# Shaping a minibinder for a Solitalea carboxypeptidase regulatory-like domain-containing protein

Target sequence, possibly one domain of the protein: MKSILLIYSFLLTIILPNNLNMAFAQTSKECTGICGTIVFKSGNLMPSPDIGVGVGGNSGKPVVREIVIYELTKMSDAESDGPFFRSLKTREIKRVKSDKKGTFSVTLPPGKYSVLVKEDKGLFANISDGDNNINPVAVEKGKMTKLDLVVDYAAAY

Starting binder, 90 residues: QEDFFAEDARVYFAFRSMLYYYRRLRENPSPELEEAFREYVRKQKRNLREKFPDDPGFLRRFFRHVLRVFRRRGERARRAIEILEEVERE

Modelled complex:
């Protein structure tokens, strides 16, 4: 009986630590969160040739903005005036400020979030998914999810 | 020249999200992303129908406007236009 218990304990220890260590080592080498860019667009955006972001015309201007991250939030759980939200019933998780190049990065646990931009008129968002989640982003363990934000309330399409 | 999008958040978000799907399709085309776009358009068609039950022409005007914007983007929008037209007819 003692020898069998030692064998089980030894095997479990060897297998579990090795598998967990390899998984943790791979996870610890990579960050978990959101990174990307934020640009502001104004003026008439019709008709857009297929010019990439940053090449001219309607590519937008990099801006310094506060990016506010909430738990995943449906439009029905928020109060807004057009694309400007006054309140969300969910919890604010983090804030991050973009730099002069419009670049931002934030570490977050794995999960689903709503990402909004602080503007004078409120928290701005302009995209929903089919379940009416506000600017949704999925964050997976061990990677930085790329998110390119476009603040376009001053633009015509 | 209709400004549907400025007056109603759900209409605005539906339109902007369709443009976002188009940009994703251009950058990383795949059958999975095409199906996701198609399902998105279906969901928004149902959502907008439910939101404007007293305006029987609303969906026709919405799709006309969205298709007008996409058609101005030329041949690169062909697949997105096909999907929009297919869902509109459903």
């Amino acid at each position: 009986m003692k020898s069998i218990l030692l064998i089980y304990s030894f095997l479990l220890t060897i297998i579990l630590p090795n598998n967990l260590n390899m998984a943790f080592a791979q996870t610890s080498k990579e960050c978990t969160g959101i990174c990307g860019t934020i640009v502001f667009k104004s003026g008439n955006l019709m008709p857009s040739p297929d010019i990439g972001v940053g090449v001219g015309g309607n590519s937008g201007k990099p801006v310094v903005r506060e990016i506010v991250i909430y738990e995943l939030t449906k439009m029905s759980d928020a109060e807004s005036d057009g694309p400007f939200f006054r309140s969300l019933k969910t919890r604010e998780i983090k804030r991050v400020k973009s730099d002069k190049k419009g670049t931002f990065s934030v570490t977050l646990p794995p999960g689903k979030y709503s990402v909004l931009v602080k503007e004078d008129k409120g928290l701005f968002a302009n995209i929903s998914d089919g379940d009416n989640n506000i600017n949704p982003v999925a964050v997976e363990k061990g990677k930085m999810t790329k998110l390119d934000l476009v603040v376009d309330y001053a633009a015509a399409y | 020249q209709e400004d549907f999008f400025a007056e109603d958040a759900r209409v605005y978000f539906a339109f902007r999200s369709m443009l976002y799907y188009y940009r994703r399709l251009r950058e990383n085309p795949s059958p999975e992303l095409e199906e996701a776009f198609r399902e998105y358009v279906r969901k928004q068609k149902r959502n907008l129908r439910e939101k404007f039950p007293d305006d029987p022409g609303f969906l026709r005007r919405f799709f006309r406007h969205v298709l007008r914007v996409f058609r101005r983007r030329g041949e690169r929008a062909r697949r997105a236009i096909e999907i929009l037209e297919e869902v509109e007819r459903e």

The site is built mostly from target loops. Binder helix 1 lays F13 against a hydrophobic patch around target M75, P83 and F85, while its R16 forms a salt bridge with target D152. Helix 2 meets the target loop from S128 to D131. All structures and binding effects here are computed, and confirming them would take experiments.

## Round 1: Y40→N

Q: What happens when binder Y40, on helix 2, shrinks to asparagine?

A: Predicted affinity is lower. Tyrosine hydrogen-bonds to target S128 and lies along S128, D129 and G130. Asparagine is probably too short to do the same, though the variant cannot be placed reliably.

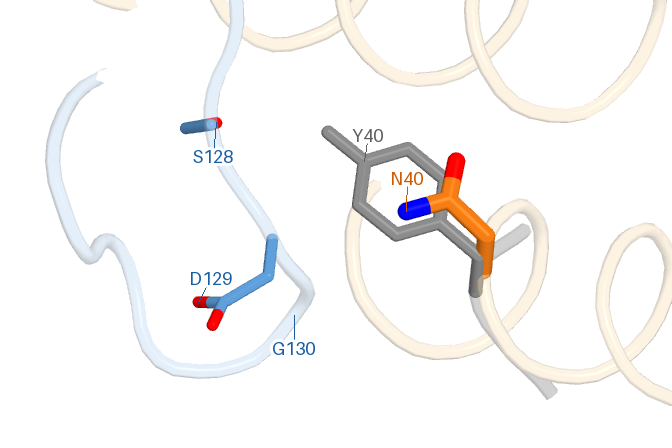
Y40→N overlaid on the earlier pose, with the old side chain gray, the new one orange and target S128, D129 and G130 blue. Dashes in these pictures mark polar contacts in a single prediction; only those that persist from model to model count as bonds in the text.

## Round 2: R26→N, K43→Y, Q44→H

Q: How does the binder fare with two new rings on helix 2 and asparagine at 26?

A: It is inferior by the score. Replacing K43 removes the charge that pairs with target D131, whereas R26 and Q44 have little contact to lose. That may explain the drop, but the changes come together and the new pose is uncertain.

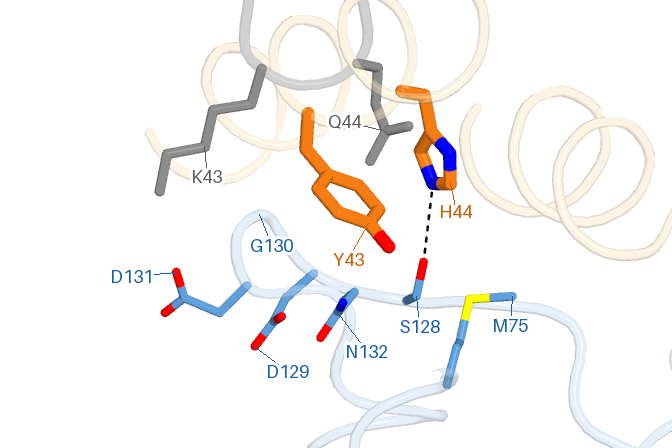
K43→Y and Q44→H with target M75 and S128 through N132.

## Round 3: Y22→F

Q: Does removing a hydroxyl from binder Y22 matter?

A: Predicted affinity is about the same, so the starting design stays. This helix 1 tyrosine has no lasting target contact, which fits the result, although the variant's placement is unresolved.

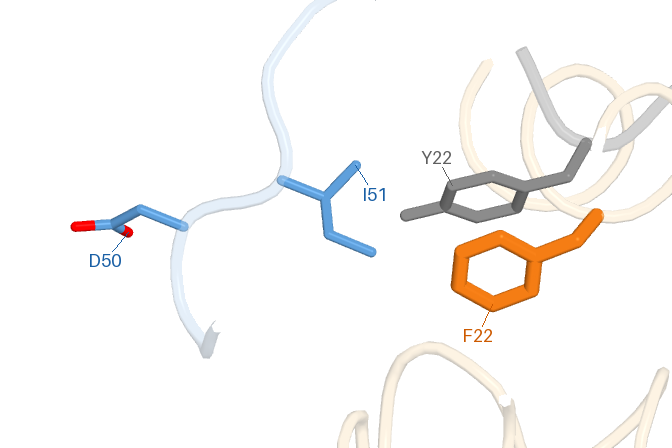
Y22→F with target D50 and I51.

## Round 4: A9→V, Y40→Q, N47→E

Q: What if A9 grows, Y40 becomes glutamine and N47 turns acidic?

A: The variant is predicted to bind more weakly. A9 and N47 only graze the target, so losing the Y40 ring is again a suspect. Without a dependable pose, the three effects remain unclear.

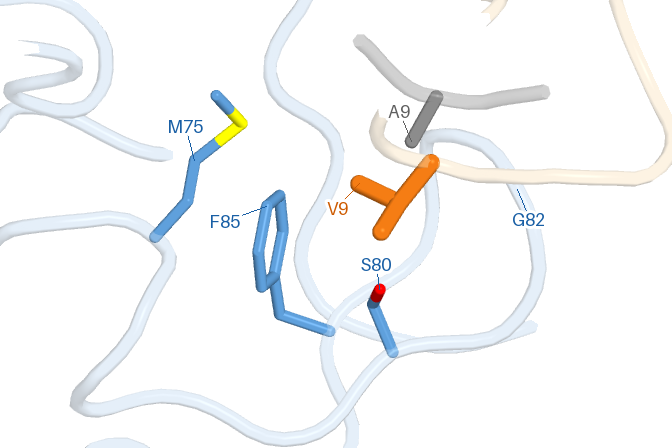
A9→V with target M75, S80, G82 and F85.

## Round 5: R26→T

Q: What does trading this helix 1 arginine for a small, neutral threonine do?

A: The two designs are comparable by the score, and the change is not kept. Neither side chain makes sustained contact with the target.

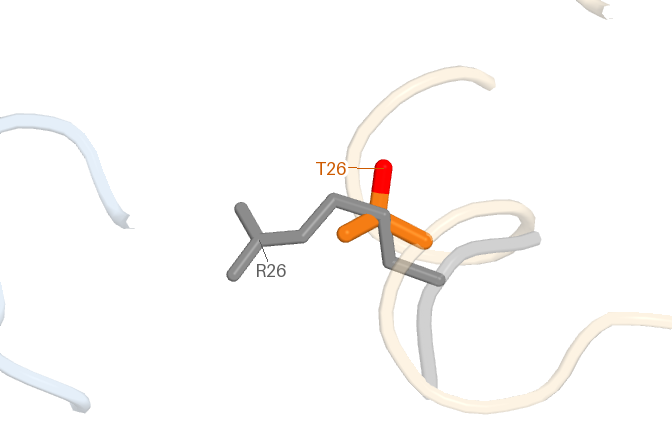
R26→T, with the old binder overlaid on the new pose and no target residue near enough to draw.

## Round 6: S17→F

Q: How does the interface respond to phenylalanine at binder position 17?

A: The change is predicted to destabilize the complex. Serine hydrogen-bonds from helix 1 to the backbone of target S128. A phenyl ring cannot supply that bond and may crowd the loop, though no trustworthy pose confirms this.

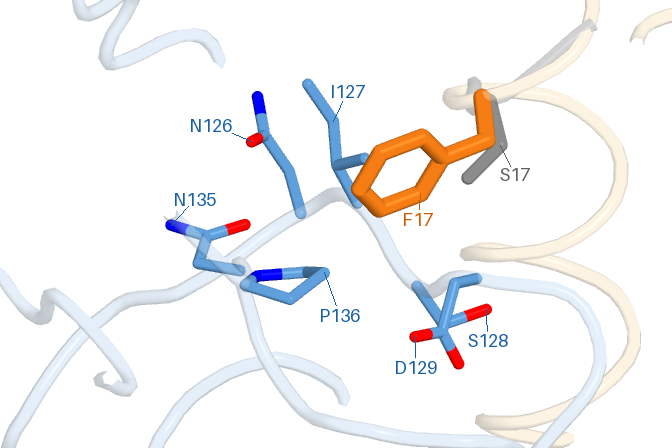
S17→F overlaid on the earlier pose, with target N126 through D129.

## Round 7: R10→L

Q: What follows when binder R10, on helix 1, becomes leucine?

A: Predicted affinity is much higher, making this the best design so far. Both residues rest against target M75, but leucine plausibly suits methionine better because it brings no charge to a nonpolar contact. Binder Y12 also gains contact with target F124.

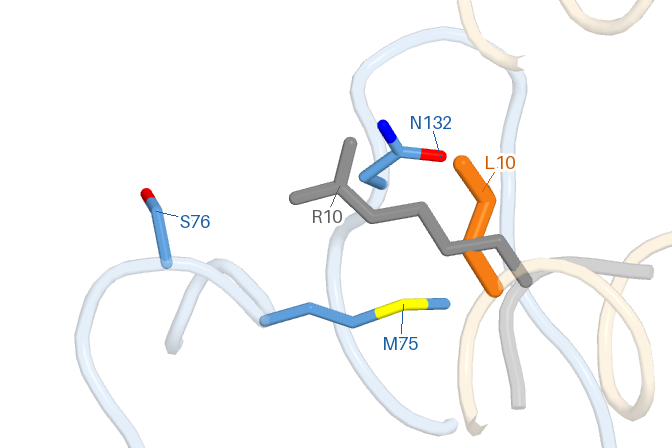
R10→L with target M75, S76 and N132.

## Round 8: E7→I, S17→T, Y40→F

Q: With L10 carried forward, what do isoleucine at 7, threonine at 17 and phenylalanine at 40 bring?

A: The variant is predicted to bind far more weakly. Position 7 loses its backbone hydrogen bond with target G82. F40 still touches target D129 and G130 but loses the bonds to S128, while T17 keeps its own. Binder L10 also leaves target M75, and binder R73 loses a bond to target Y157. No single change can be blamed.

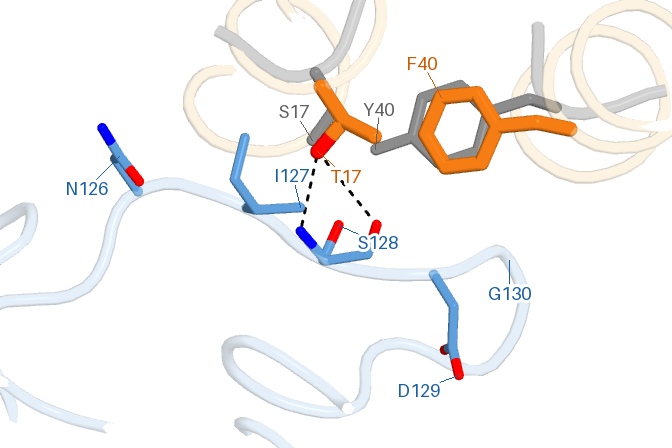
Y40→F and S17→T with target N126 through G130.

## Round 9: D8→N, F13→L, M18→S

Q: Suppose F13 becomes leucine, alongside asparagine at 8 and serine at 18?

A: The result is superior by the score, and all three changes carry forward. L13 keeps most of the ring's contacts but gives up target F85 and I134, while binder A9 now meets F85. The smaller residue may let the helix settle differently. Positions 8 and 18 have little or no contact, but their contribution cannot be excluded.

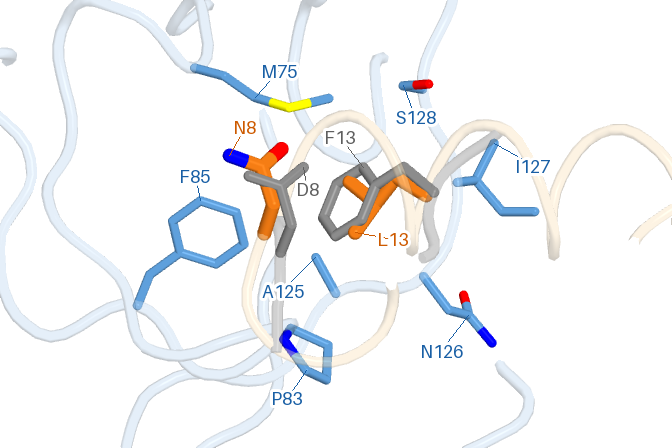
F13→L and D8→N with target M75, P83, F85 and A125 through S128.

## Round 10: S17→R, K43→E, R76→Y

Q: What comes of arginine at 17, a reversed charge at 43 and tyrosine at 76?

A: Predicted affinity is far lower, and no reliable pose emerges. Arginine may be too bulky where serine bonds to target S128, and E43 may repel the acidic residues flanking target G130. Binder R76 has no regular contact to lose.

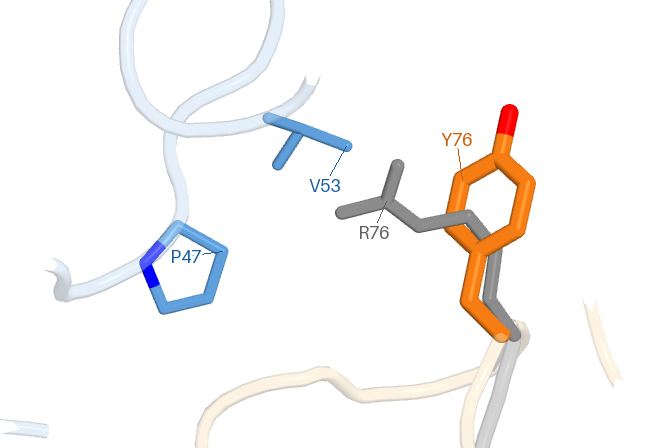
R76→Y overlaid on the earlier pose, with target P47 and V53.

## Round 11: S17→T, Y20→E, R73→F

Q: How does threonine at 17 fare alongside glutamate at 20 and phenylalanine at 73?

A: The set is predicted to stabilize the complex and gives the new best design so far. T17 keeps the bond to target S128 and adds contact with I127, plausibly through its extra methyl. E20 still touches I127. On helix 3, F73 stays against target P47 but gives up arginine's bonds to the L45 and Y157 backbones. Binder L13 gains target F85 and R16 bonds to Y157, while Y40 loses some contact with S128. The credit belongs to the combination.

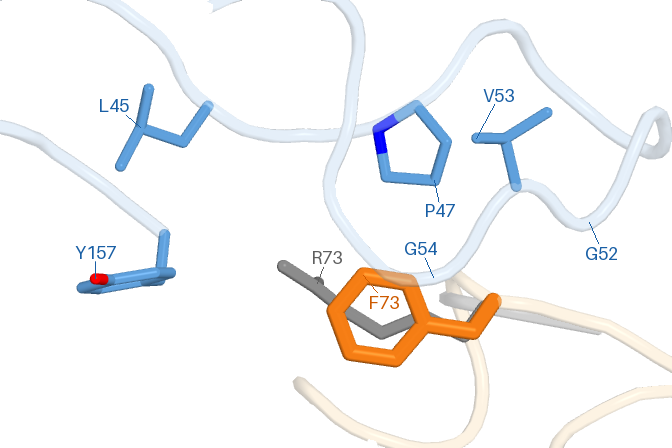
R73→F with target L45, P47, G52 through G54 and Y157.

## Round 12: S18→M, R26→S, F73→R

Q: What if M18 and R73 return while R26 becomes serine?

A: Predicted affinity hardly moves, and none of the changes is kept. R73 recovers its bonds to target L45 and Y157, and binder E7 and Y40 regain backbone bonds. Meanwhile, binder Y12 leaves target F124 and N126, and binder F15 leaves Y157. Gains and losses may cancel.

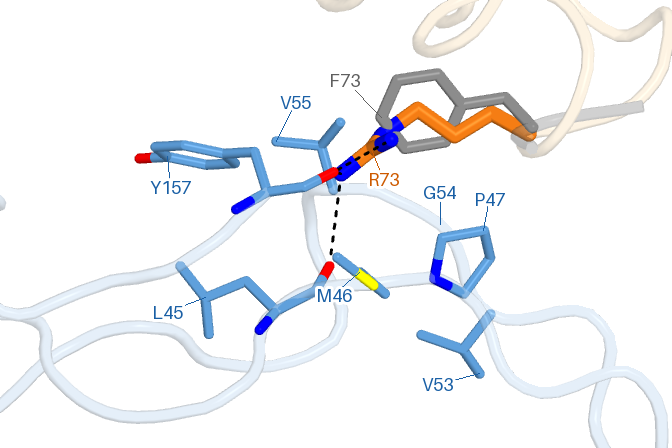
F73→R with target L45 through P47, V53 through V55 and Y157.

## Round 13: L19→Y, Y40→K, R76→L

Q: What is the effect of tyrosine at 19, lysine at 40 and leucine at 76?

A: The variant is far inferior by the score, and its placement is doubtful. Lysine may poorly replace a flat ring against the target's S128 loop, and Y19 may not fit where leucine meets target Y157. Binder R76 is only marginally involved beforehand.

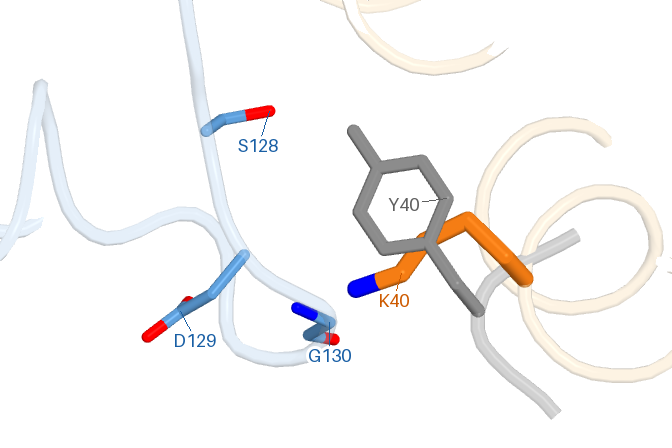
Y40→K with target S128, D129 and G130.

## Round 14: A9→E, T17→P, Y40→F

Q: What happens with glutamate and proline in helix 1, plus phenylalanine at 40?

A: Together they are predicted to destabilize the complex greatly. With no credible pose, chemistry offers only suggestions: E9 puts charge beside target F85, proline can distort the helix, and positions 17 and 40 both lose hydroxyls that bond to target S128.

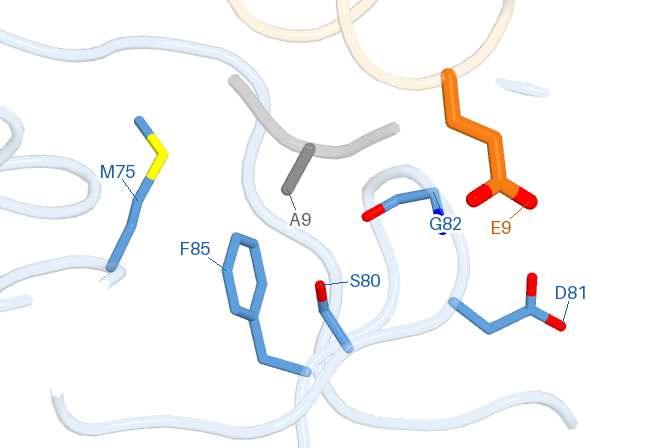
A9→E overlaid on the earlier pose, with target M75, S80 through G82 and F85.

## Round 15: Q44→N

Q: Does shortening binder Q44 by one carbon make a difference?

A: Predicted affinity is essentially unchanged, so Q44 stays. Its hydrogen bonds to target D129 and N132 vanish, and binder T17 leaves target I127, while binder N47 gains packing against N132. The contacts do not readily explain so small an effect.

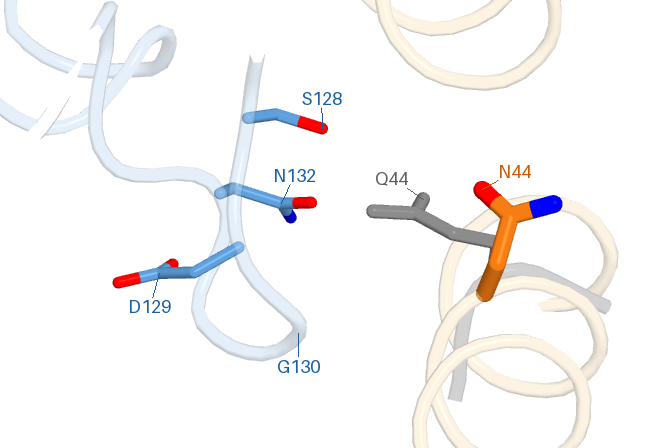
Q44→N with target S128, D129, G130 and N132.

## Round 16: Y12→F, R16→Y, F73→H

Q: How do phenylalanine at 12, tyrosine at 16 and histidine at 73 compare with the best design so far?

A: This binder is predicted to bind more weakly. F12 and H73 keep their contacts, but Y16 lacks arginine's salt bridge with target D152 and hydrogen bond to Y157. That is a likely cause, though not an isolated one. Binder F15 and R23 also lose contact with target Y157 and V55, respectively.

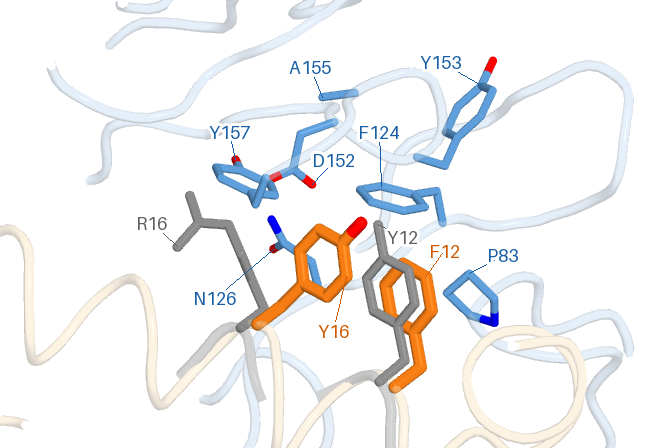
R16→Y and Y12→F with target P83, F124, N126, D152 and Y157.

## What this target wants

The overall best design comes from round 11 and is predicted to bind far more tightly than the start. It carries D8→N, R10→L, F13→L, S17→T, M18→S, Y20→E and R73→F.

Final sequence: QEDFFAENALVYLAFRTSLEYYRRLRENPSPELEEAFREYVRKQKRNLREKFPDDPGFLRRFFRHVLRVFRRFGERARRAIEILEEVERE

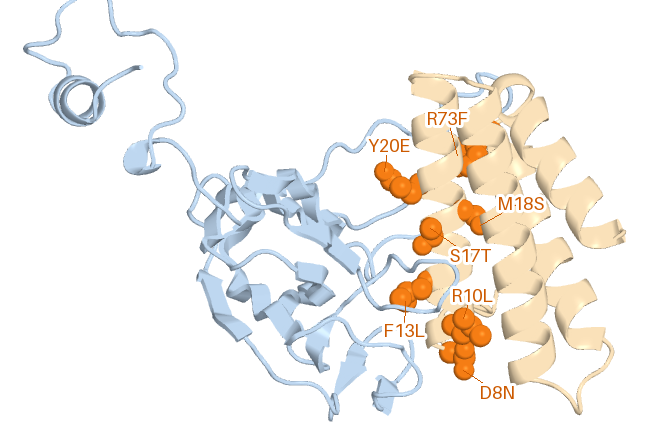
The final complex, with the target pale blue, the binder pale orange and side chains that differ from the start as orange spheres.

The predictions favor a nonpolar helix face, binder A9, L10 and L13, against target M75, P83 and F85. Only L10 has its benefit shown in isolation. They also favor arginine at 16 opposite target D152, a small hydroxyl-bearing residue at 17 beside target S128, and tyrosine at 40 along the same loop. Binder F15, L19 and V69 surround target Y157, while positions 22, 26, 44 and 73 appear more tolerant.

Bulk or proline at 17 and replacements for Y40 look best avoided, since every such variant has lower predicted affinity. Replacing A9, R16 or K43 also accompanies weaker predicted binding, though each is tested only alongside other changes.